A proline in a helix, with a glutamate beside it and strands bearing aromatic side chains nearby, marks the site of interest on the cyanophage baseplate Pam3 plug gp18 domain-containing protein. The binder is a nanobody. All structures and binding effects here are model predictions, not experimental measurements.

Target: MSTIYVELPLFTDAKYRYGLALEGQSWQFTFYWNTRCSQWHMDLRMEDQTPVVLGYALVPQYPMMVDYNLEDIGLTGYFILLPINATISNKITEESDIMPEFFSLFYVYNVED

Starting nanobody: QVQLVESGGGLVQAGGSLRLSCAASGYTSGIFRMGWYRQAPGKERELVAGIKLVNGYTYYADSVKGRFTISRDNAKNTVYLQMNSLKPEDTAVYYCAADALTDGITDYWGQGTQVTVSS

Modelled complex:
């Protein structure tokens, strides 16, 4: 069993979107700062824009979306937001440019050897 | 494993410039971030600058913004820190650091290079 990490690039814009291939399929990601709760949120859609998970709050150092049964549509792994080096920060602030400085976002899955 | 080798430190007059280099070798294909940290005598090690490899995003400590520039040579797995308008408070040991995807995330550190800024 080999563990595969795919980095999802983070940007400082208050809202942005991009496509990314995961496990042999293309997916659409939207990231935005939610001022109501002072947290970054992520939307996951299929390539054709069919919604899968909308408005998921990014939480550091926890496997995200594990309870959404994504394996049924081809996503066998999880998303995780990890701190950069020993500069650990669980702080998510109103400033949109701070997330990429403190964290990197990965999709993590396993493949059979 | 990853080895990091810093170079370019030394003694310089206030207002001067230095350019630090950090070359990564070994298992470099998993490196996703590189950065520079510094530690002055009696102080904790602090971030100076970092660069993410996936999109080239750079970030800096407030104390060095506008004076220092991090850059990299993708082909050589080498990062640079251009240090301009140096001040005596920039005096420290400067460390290169890298984060790599192995079985999980592993932090690697260089041996450090001394930068001394005289008034």

Numbering is sequential along each chain and follows no antibody scheme. Residues belong to the nanobody unless labelled as the target's. Each mutant is compared with the parent sequence, meaning the best design so far.

In the starting model, Phe32 of CDR1 rests on target Ser104 and Phe106. CDR2 spreads across target Glu7, Pro9, Thr12, Pro100 and Glu101, while CDR3 reaches target Tyr5, Leu82, Asn85 and Phe106.

The first mutant combines Phe32Ile, Tyr57Arg and Leu101Ile, and its predicted effect is strongly negative. Tyr57 lies against target Thr12 and Pro100, where a flexible, charged arginine may be a poor substitute for a flat ring. No reliable complex emerges, so the new contacts are unknown.

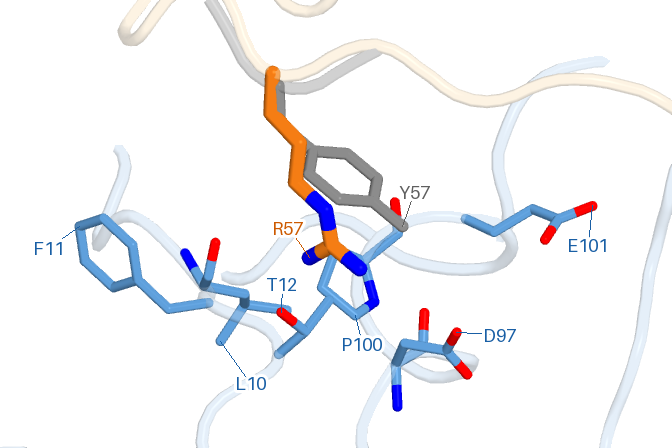
Tyr57Arg is overlaid on the parent pose near target Thr12 and Pro100, with the old side chain gray, the new one orange and target residues blue. In every panel, a dashed line is a polar contact in that particular model; the text counts only contacts that most of the models share.

Val54Ile with Asn55Ser is far inferior by the score. In the parent sequence, both CDR2 residues touch target Pro9, and Asn55 hydrogen-bonds to the backbone of target Leu10. The mutant cannot be placed with confidence; added bulk at 54 or shorter reach at 55 could be responsible.

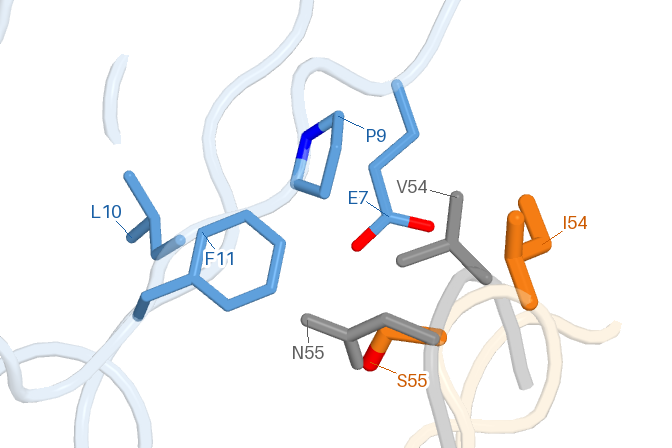
Val54Ile and Asn55Ser are overlaid on the parent pose beside target Pro9 and Leu10.

Phe32Gln, Lys52Ser and Gly104Leu together have a strongly negative predicted effect. Lys52 hydrogen-bonds to target Ser104 and the backbone of target Pro100 and Phe103, which serine probably cannot reach. The mutant, whose position is uncertain, also loses the Phe32 ring and adds bulk where the Gly104 backbone bonds to target Tyr5.

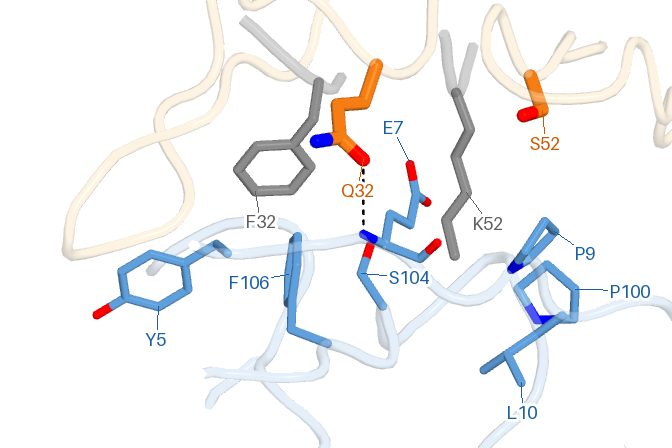
Phe32Gln and Lys52Ser appear with target Pro100, Ser104 and Phe106.

A mutant carrying Phe32Gly, Tyr57Trp and Leu101Phe is far inferior by the score. It removes one side chain resting on target Phe106 while enlarging those against target Pro100 and Tyr5. Without a dependable model, a cavity cannot be distinguished from crowding.

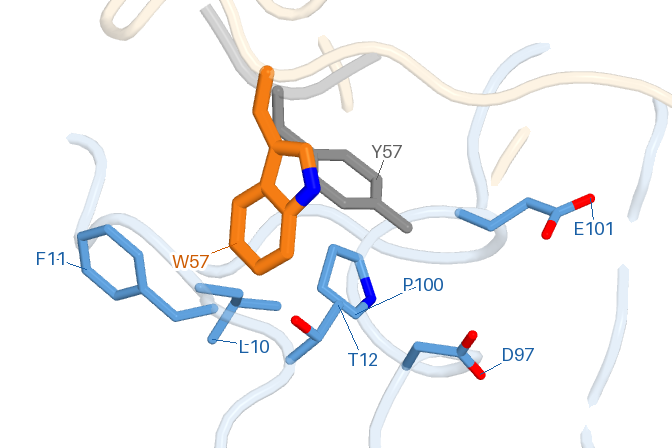
Tyr57Trp is superimposed on the parent pose near target Thr12 and Pro100.

For Ala97His, the predicted effect is positive, and the mutation joins the parent sequence. Neither residue at this CDR3 position touches the target steadily. Elsewhere, Tyr57 gains contact with target Glu101, while Tyr37 and Asp99 lose hydrogen bonds to target Asn85. These shifts do not clearly explain the gain.

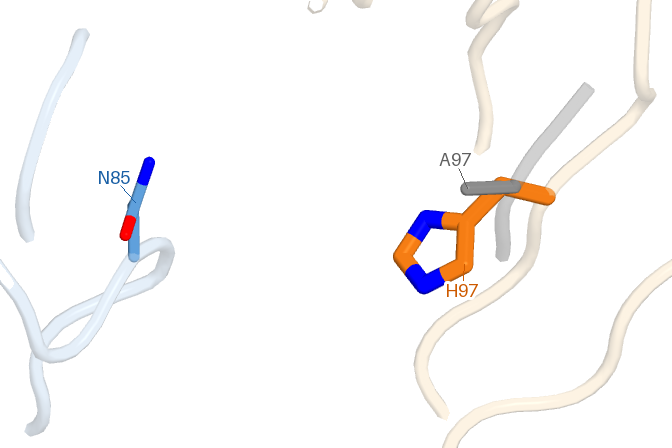
Ala97His is shown with target Asn85.

Phe32Ile alone is inferior by the score. Isoleucine still meets target Phe106, but Leu101 loses that residue and Ile105 leaves target Leu82. A ring may support this hydrophobic patch better than a branched chain, and gains such as a salt bridge from Lys65 to target Glu101 do not compensate.

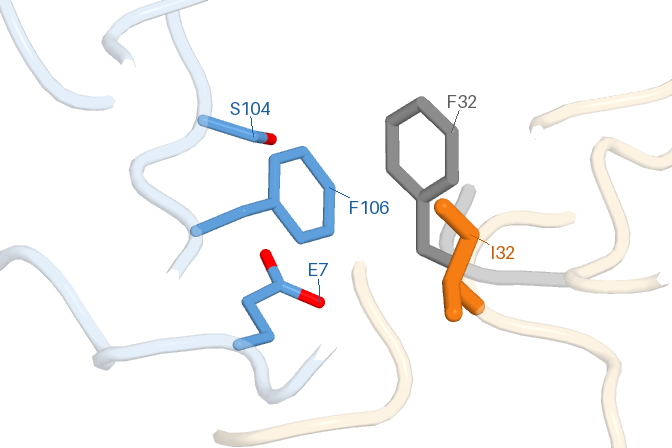
Phe32Ile appears beside target Glu7, Ser104 and Phe106.

Pairing Asn55Thr with Tyr59Asp gives a strongly negative predicted effect. Asn55 normally fits against target Pro9 and Phe11, and Tyr59 against target Glu101. No trustworthy arrangement is found, perhaps because threonine fits the loop poorly or aspartate repels the glutamate.

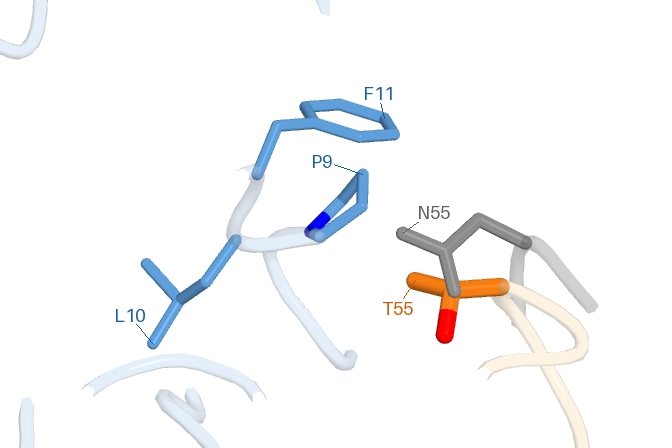
Asn55Thr is drawn with target Pro9, Leu10 and Phe11.

By the score, Lys52Asp is far inferior. Lysine's long, positively charged side chain can donate hydrogen bonds to the backbone carbonyls of target Pro100 and Phe103. Aspartate is short, negative and unable to donate them, which probably explains why no convincing complex forms in the model.

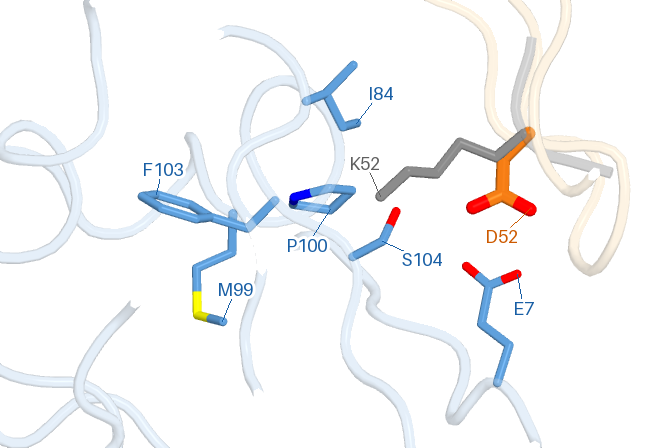
Lys52Asp is overlaid on the parent pose among target Pro100, Phe103 and Ser104.

Asn55Ser by itself has a strongly negative predicted effect. The nanobody's placement becomes uncertain, so this mutation is damaging even without Val54Ile. Serine is polar too, but the length and shape of the amide seem necessary to bond with the target Leu10 backbone while touching the flanking rings.

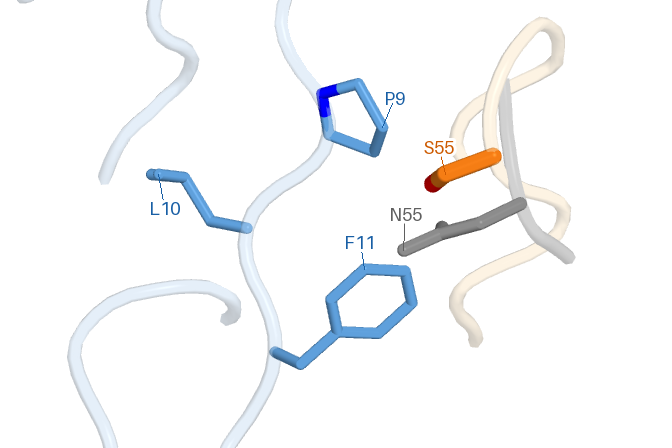
Asn55Ser appears with target Pro9, Leu10 and Phe11.

Thr102Arg with Ile105Leu is superior by the score, and both are carried forward. Thr102 only grazes target Tyr5, whereas Arg102 hydrogen-bonds to it through its own backbone, so the charge need not be the cause. Position 105 releases target Leu82, Leu101 takes it up, and Phe32 gains target Ile84. Neither mutation can be credited separately.

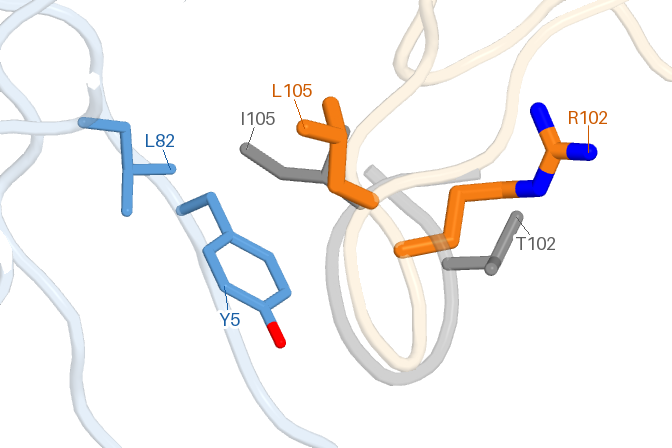
Thr102Arg and Ile105Leu are shown with target Tyr5 and Leu82.

The predicted effect of Phe32Leu, Tyr57Phe and Tyr59Ser is strongly negative. Both tyrosines contact target Glu101 in the parent sequence; one now loses its hydroxyl and the other its ring. The ring against target Phe106 goes too, and the model is too uncertain to show which loss matters.

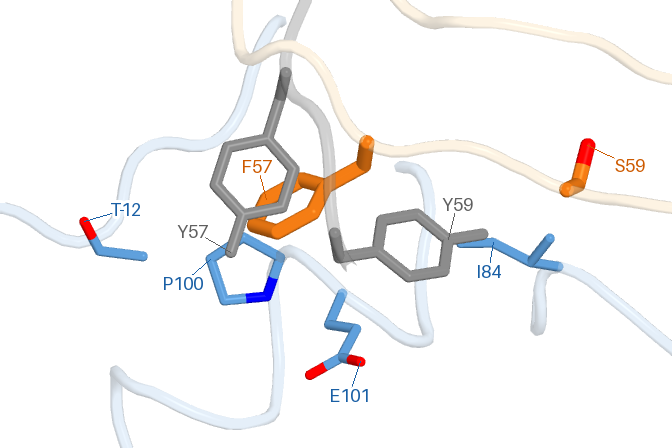
Tyr57Phe and Tyr59Ser appear near target Thr12, Ile84, Pro100 and Glu101.

Asp99Tyr is about level by the score, so the parent sequence stays. Aspartate has no steady contact here, while tyrosine settles against target Ile84. Arg33 loses its packing and hydrogen bond to that same residue, suggesting an even trade.

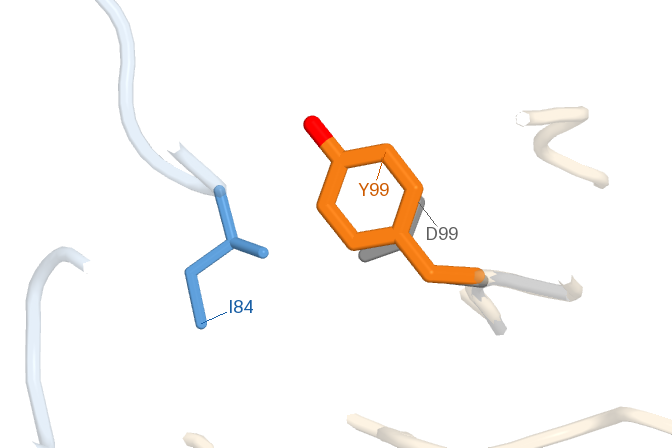
Asp99Tyr is drawn beside target Ile84.

With Leu101Pro, the predicted effect is negative. Leucine spans target Tyr5, Leu82 and Phe106, but the compact proline keeps only target Tyr5. In this sequence, the cost plausibly comes from reduced hydrophobic coverage or a constrained CDR3 backbone.

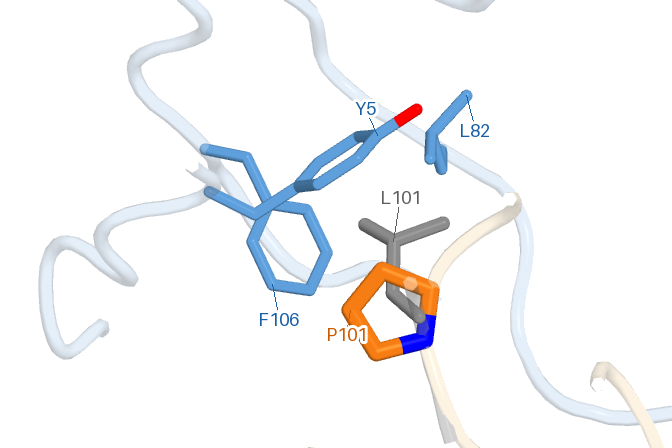
Leu101Pro is shown with target Tyr5, Leu82 and Phe106.

Combining Leu101Pro with the reversion His97Ala is also inferior by the score. Proline now touches target Tyr5 and Phe106, and Leu105 picks up target Leu82, while position 97 still has no steady partner. At target Ile84, Lys52 gains a contact, but Phe32 loses its packing and Arg33 its hydrogen bond. Coverage alone therefore seems an incomplete explanation.

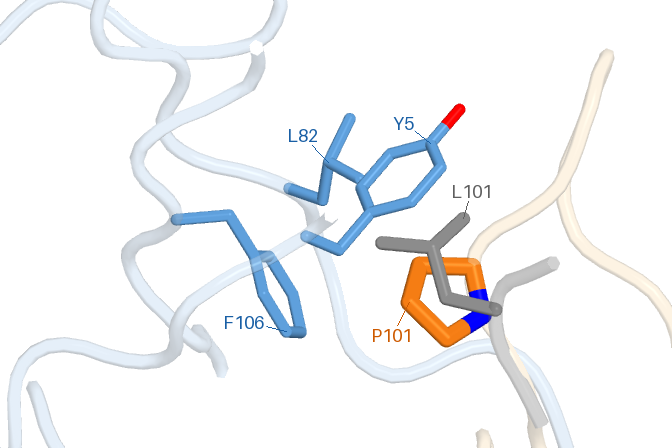
Leu101Pro in this mutant appears with target Tyr5, Leu82 and Phe106.

Phe32Tyr, Tyr57His and Leu101Ala produce a strongly negative predicted effect. Alanine is probably too small to span the patch that Leu101 covers, while position 32 gains a hydroxyl near target Ile84 and Phe106, and the ring against target Pro100 shrinks. The model settles on no clear complex, so the cost cannot be divided among them.

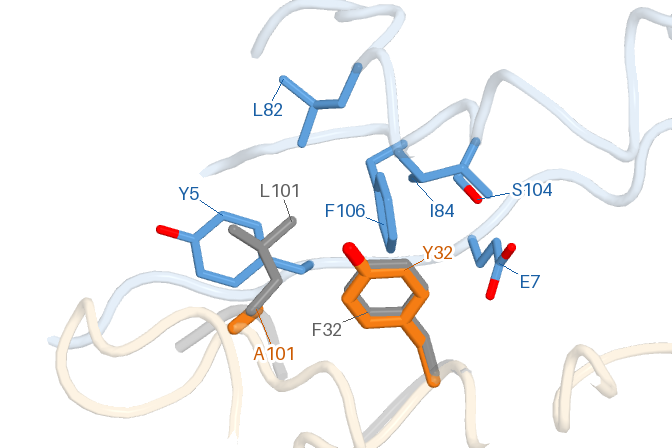
Phe32Tyr and Leu101Ala are overlaid on the parent pose near target Tyr5, Leu82, Ile84 and Phe106.

The mutant with Phe32Tyr, Asn55His and Arg102Gly is far inferior by the score. Histidine may not reproduce the bond from Asn55 to the target Leu10 backbone, and glycine could loosen CDR3 where it bonds to target Tyr5. The new hydroxyl at 32 might also crowd target Ile84 or Phe106, but the mutant's contacts cannot be read reliably.

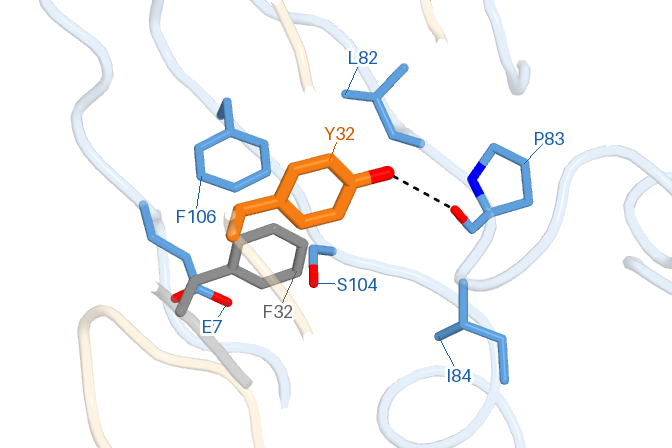
Phe32Tyr is shown with target Glu7, Ile84, Ser104 and Phe106.

Together, Asp99Tyr, Leu101Pro and Thr106Gln have a positive predicted effect, and all enter the parent sequence. Pro101 holds only target Tyr5, but Tyr99 now covers target Phe106; position 106 remains without steady contact. Phe32 trades target Ile84 and Ser104 for target Tyr5 and Glu7, Tyr59 gains target Ile84, and Lys52 loses its bond to target Ser104. Tyrosine may fill space that proline vacates, which would explain why neither helps alone, although Gln106 could also contribute.

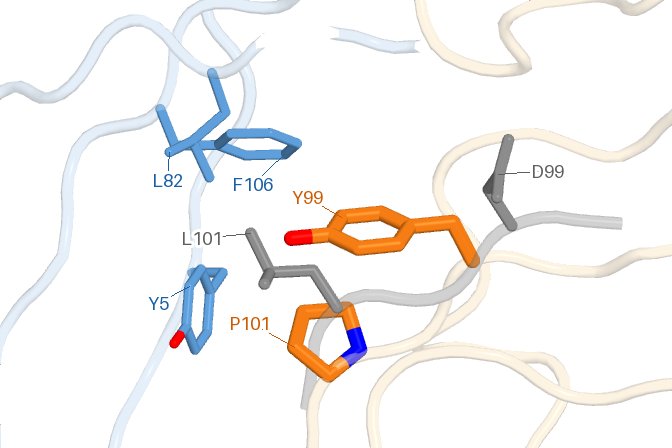
Leu101Pro and Asp99Tyr appear with target Tyr5, Leu82 and Phe106.

For Asn55Tyr with Tyr59Lys, the predicted effect is strongly negative. Tyrosine may be too large for the spot Asn55 occupies between target Pro9 and Phe11. Lysine could complement the charge of target Glu101, but gives up the ring lying on it and on target Ile84. No credible pose is available to test either idea.

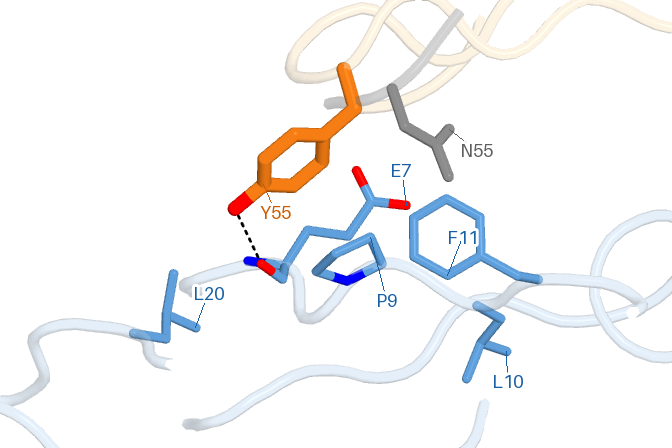
Asn55Tyr is drawn with target Pro9, Leu10 and Phe11.

Phe32Tyr, Arg33Met and Tyr57Phe make a mutant far inferior by the score. It adds a hydroxyl near target Tyr5, Glu7 and Phe106, removes one near target Glu101, and replaces the CDR1 arginine resting on target Ile84. These polar groups may matter even where size changes little, though the mutant's placement is unresolved.

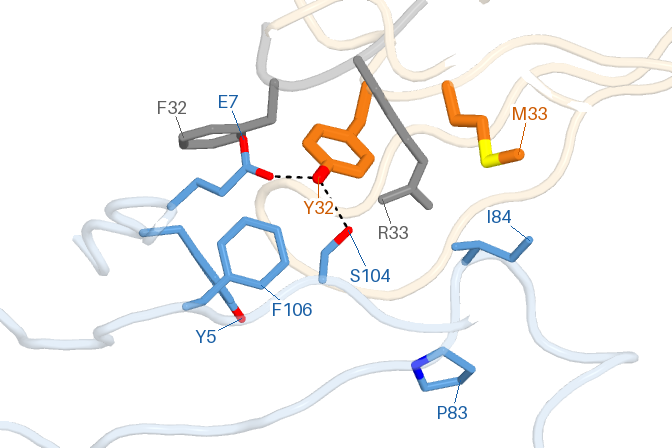
Phe32Tyr and Arg33Met appear with target Tyr5, Glu7, Ile84 and Phe106.

The best design carries Ala97His, Asp99Tyr, Leu101Pro, Thr102Arg, Ile105Leu and Thr106Gln, all in CDR3. It is far superior to the start by the score, and its interface is predicted with confidence.

Final nanobody: QVQLVESGGGLVQAGGSLRLSCAASGYTSGIFRMGWYRQAPGKERELVAGIKLVNGYTYYADSVKGRFTISRDNAKNTVYLQMNSLKPEDTAVYYCHAYAPRDGLQDYWGQGTQVTVSS

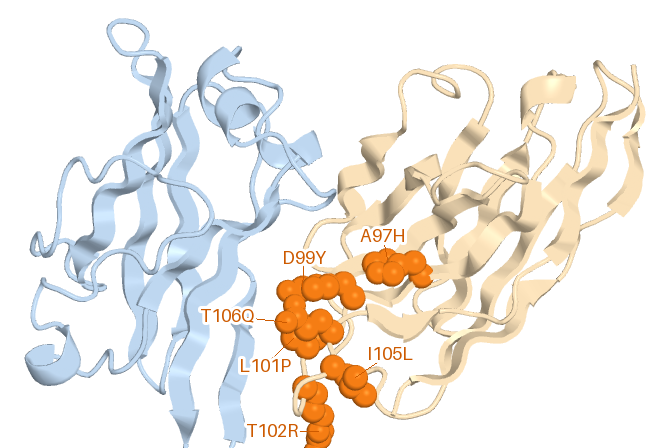
The whole final complex is shown with the target pale blue, the nanobody pale orange and side chains that differ from the start as orange spheres.

Against this target, the predictions favor a CDR2 that hydrogen-bonds to exposed backbone: a long, positive donor at 52 for target Pro100 and Phe103, and an asparagine amide at 55 for target Leu10. They also favor phenylalanine at 32 over target Phe106. Tyrosines at 57 and 59 cover the region around target Pro100 and Glu101, although the evidence for them comes only from combined mutations. CDR3 has more room for change, and does best with Tyr99 on target Phe106 and Pro101 on target Tyr5, introduced together with Gln106. The predictions argue against an acid at 52, a shortened side chain at 55, isoleucine in place of the ring at 32, and proline at 101 without its accompanying mutations.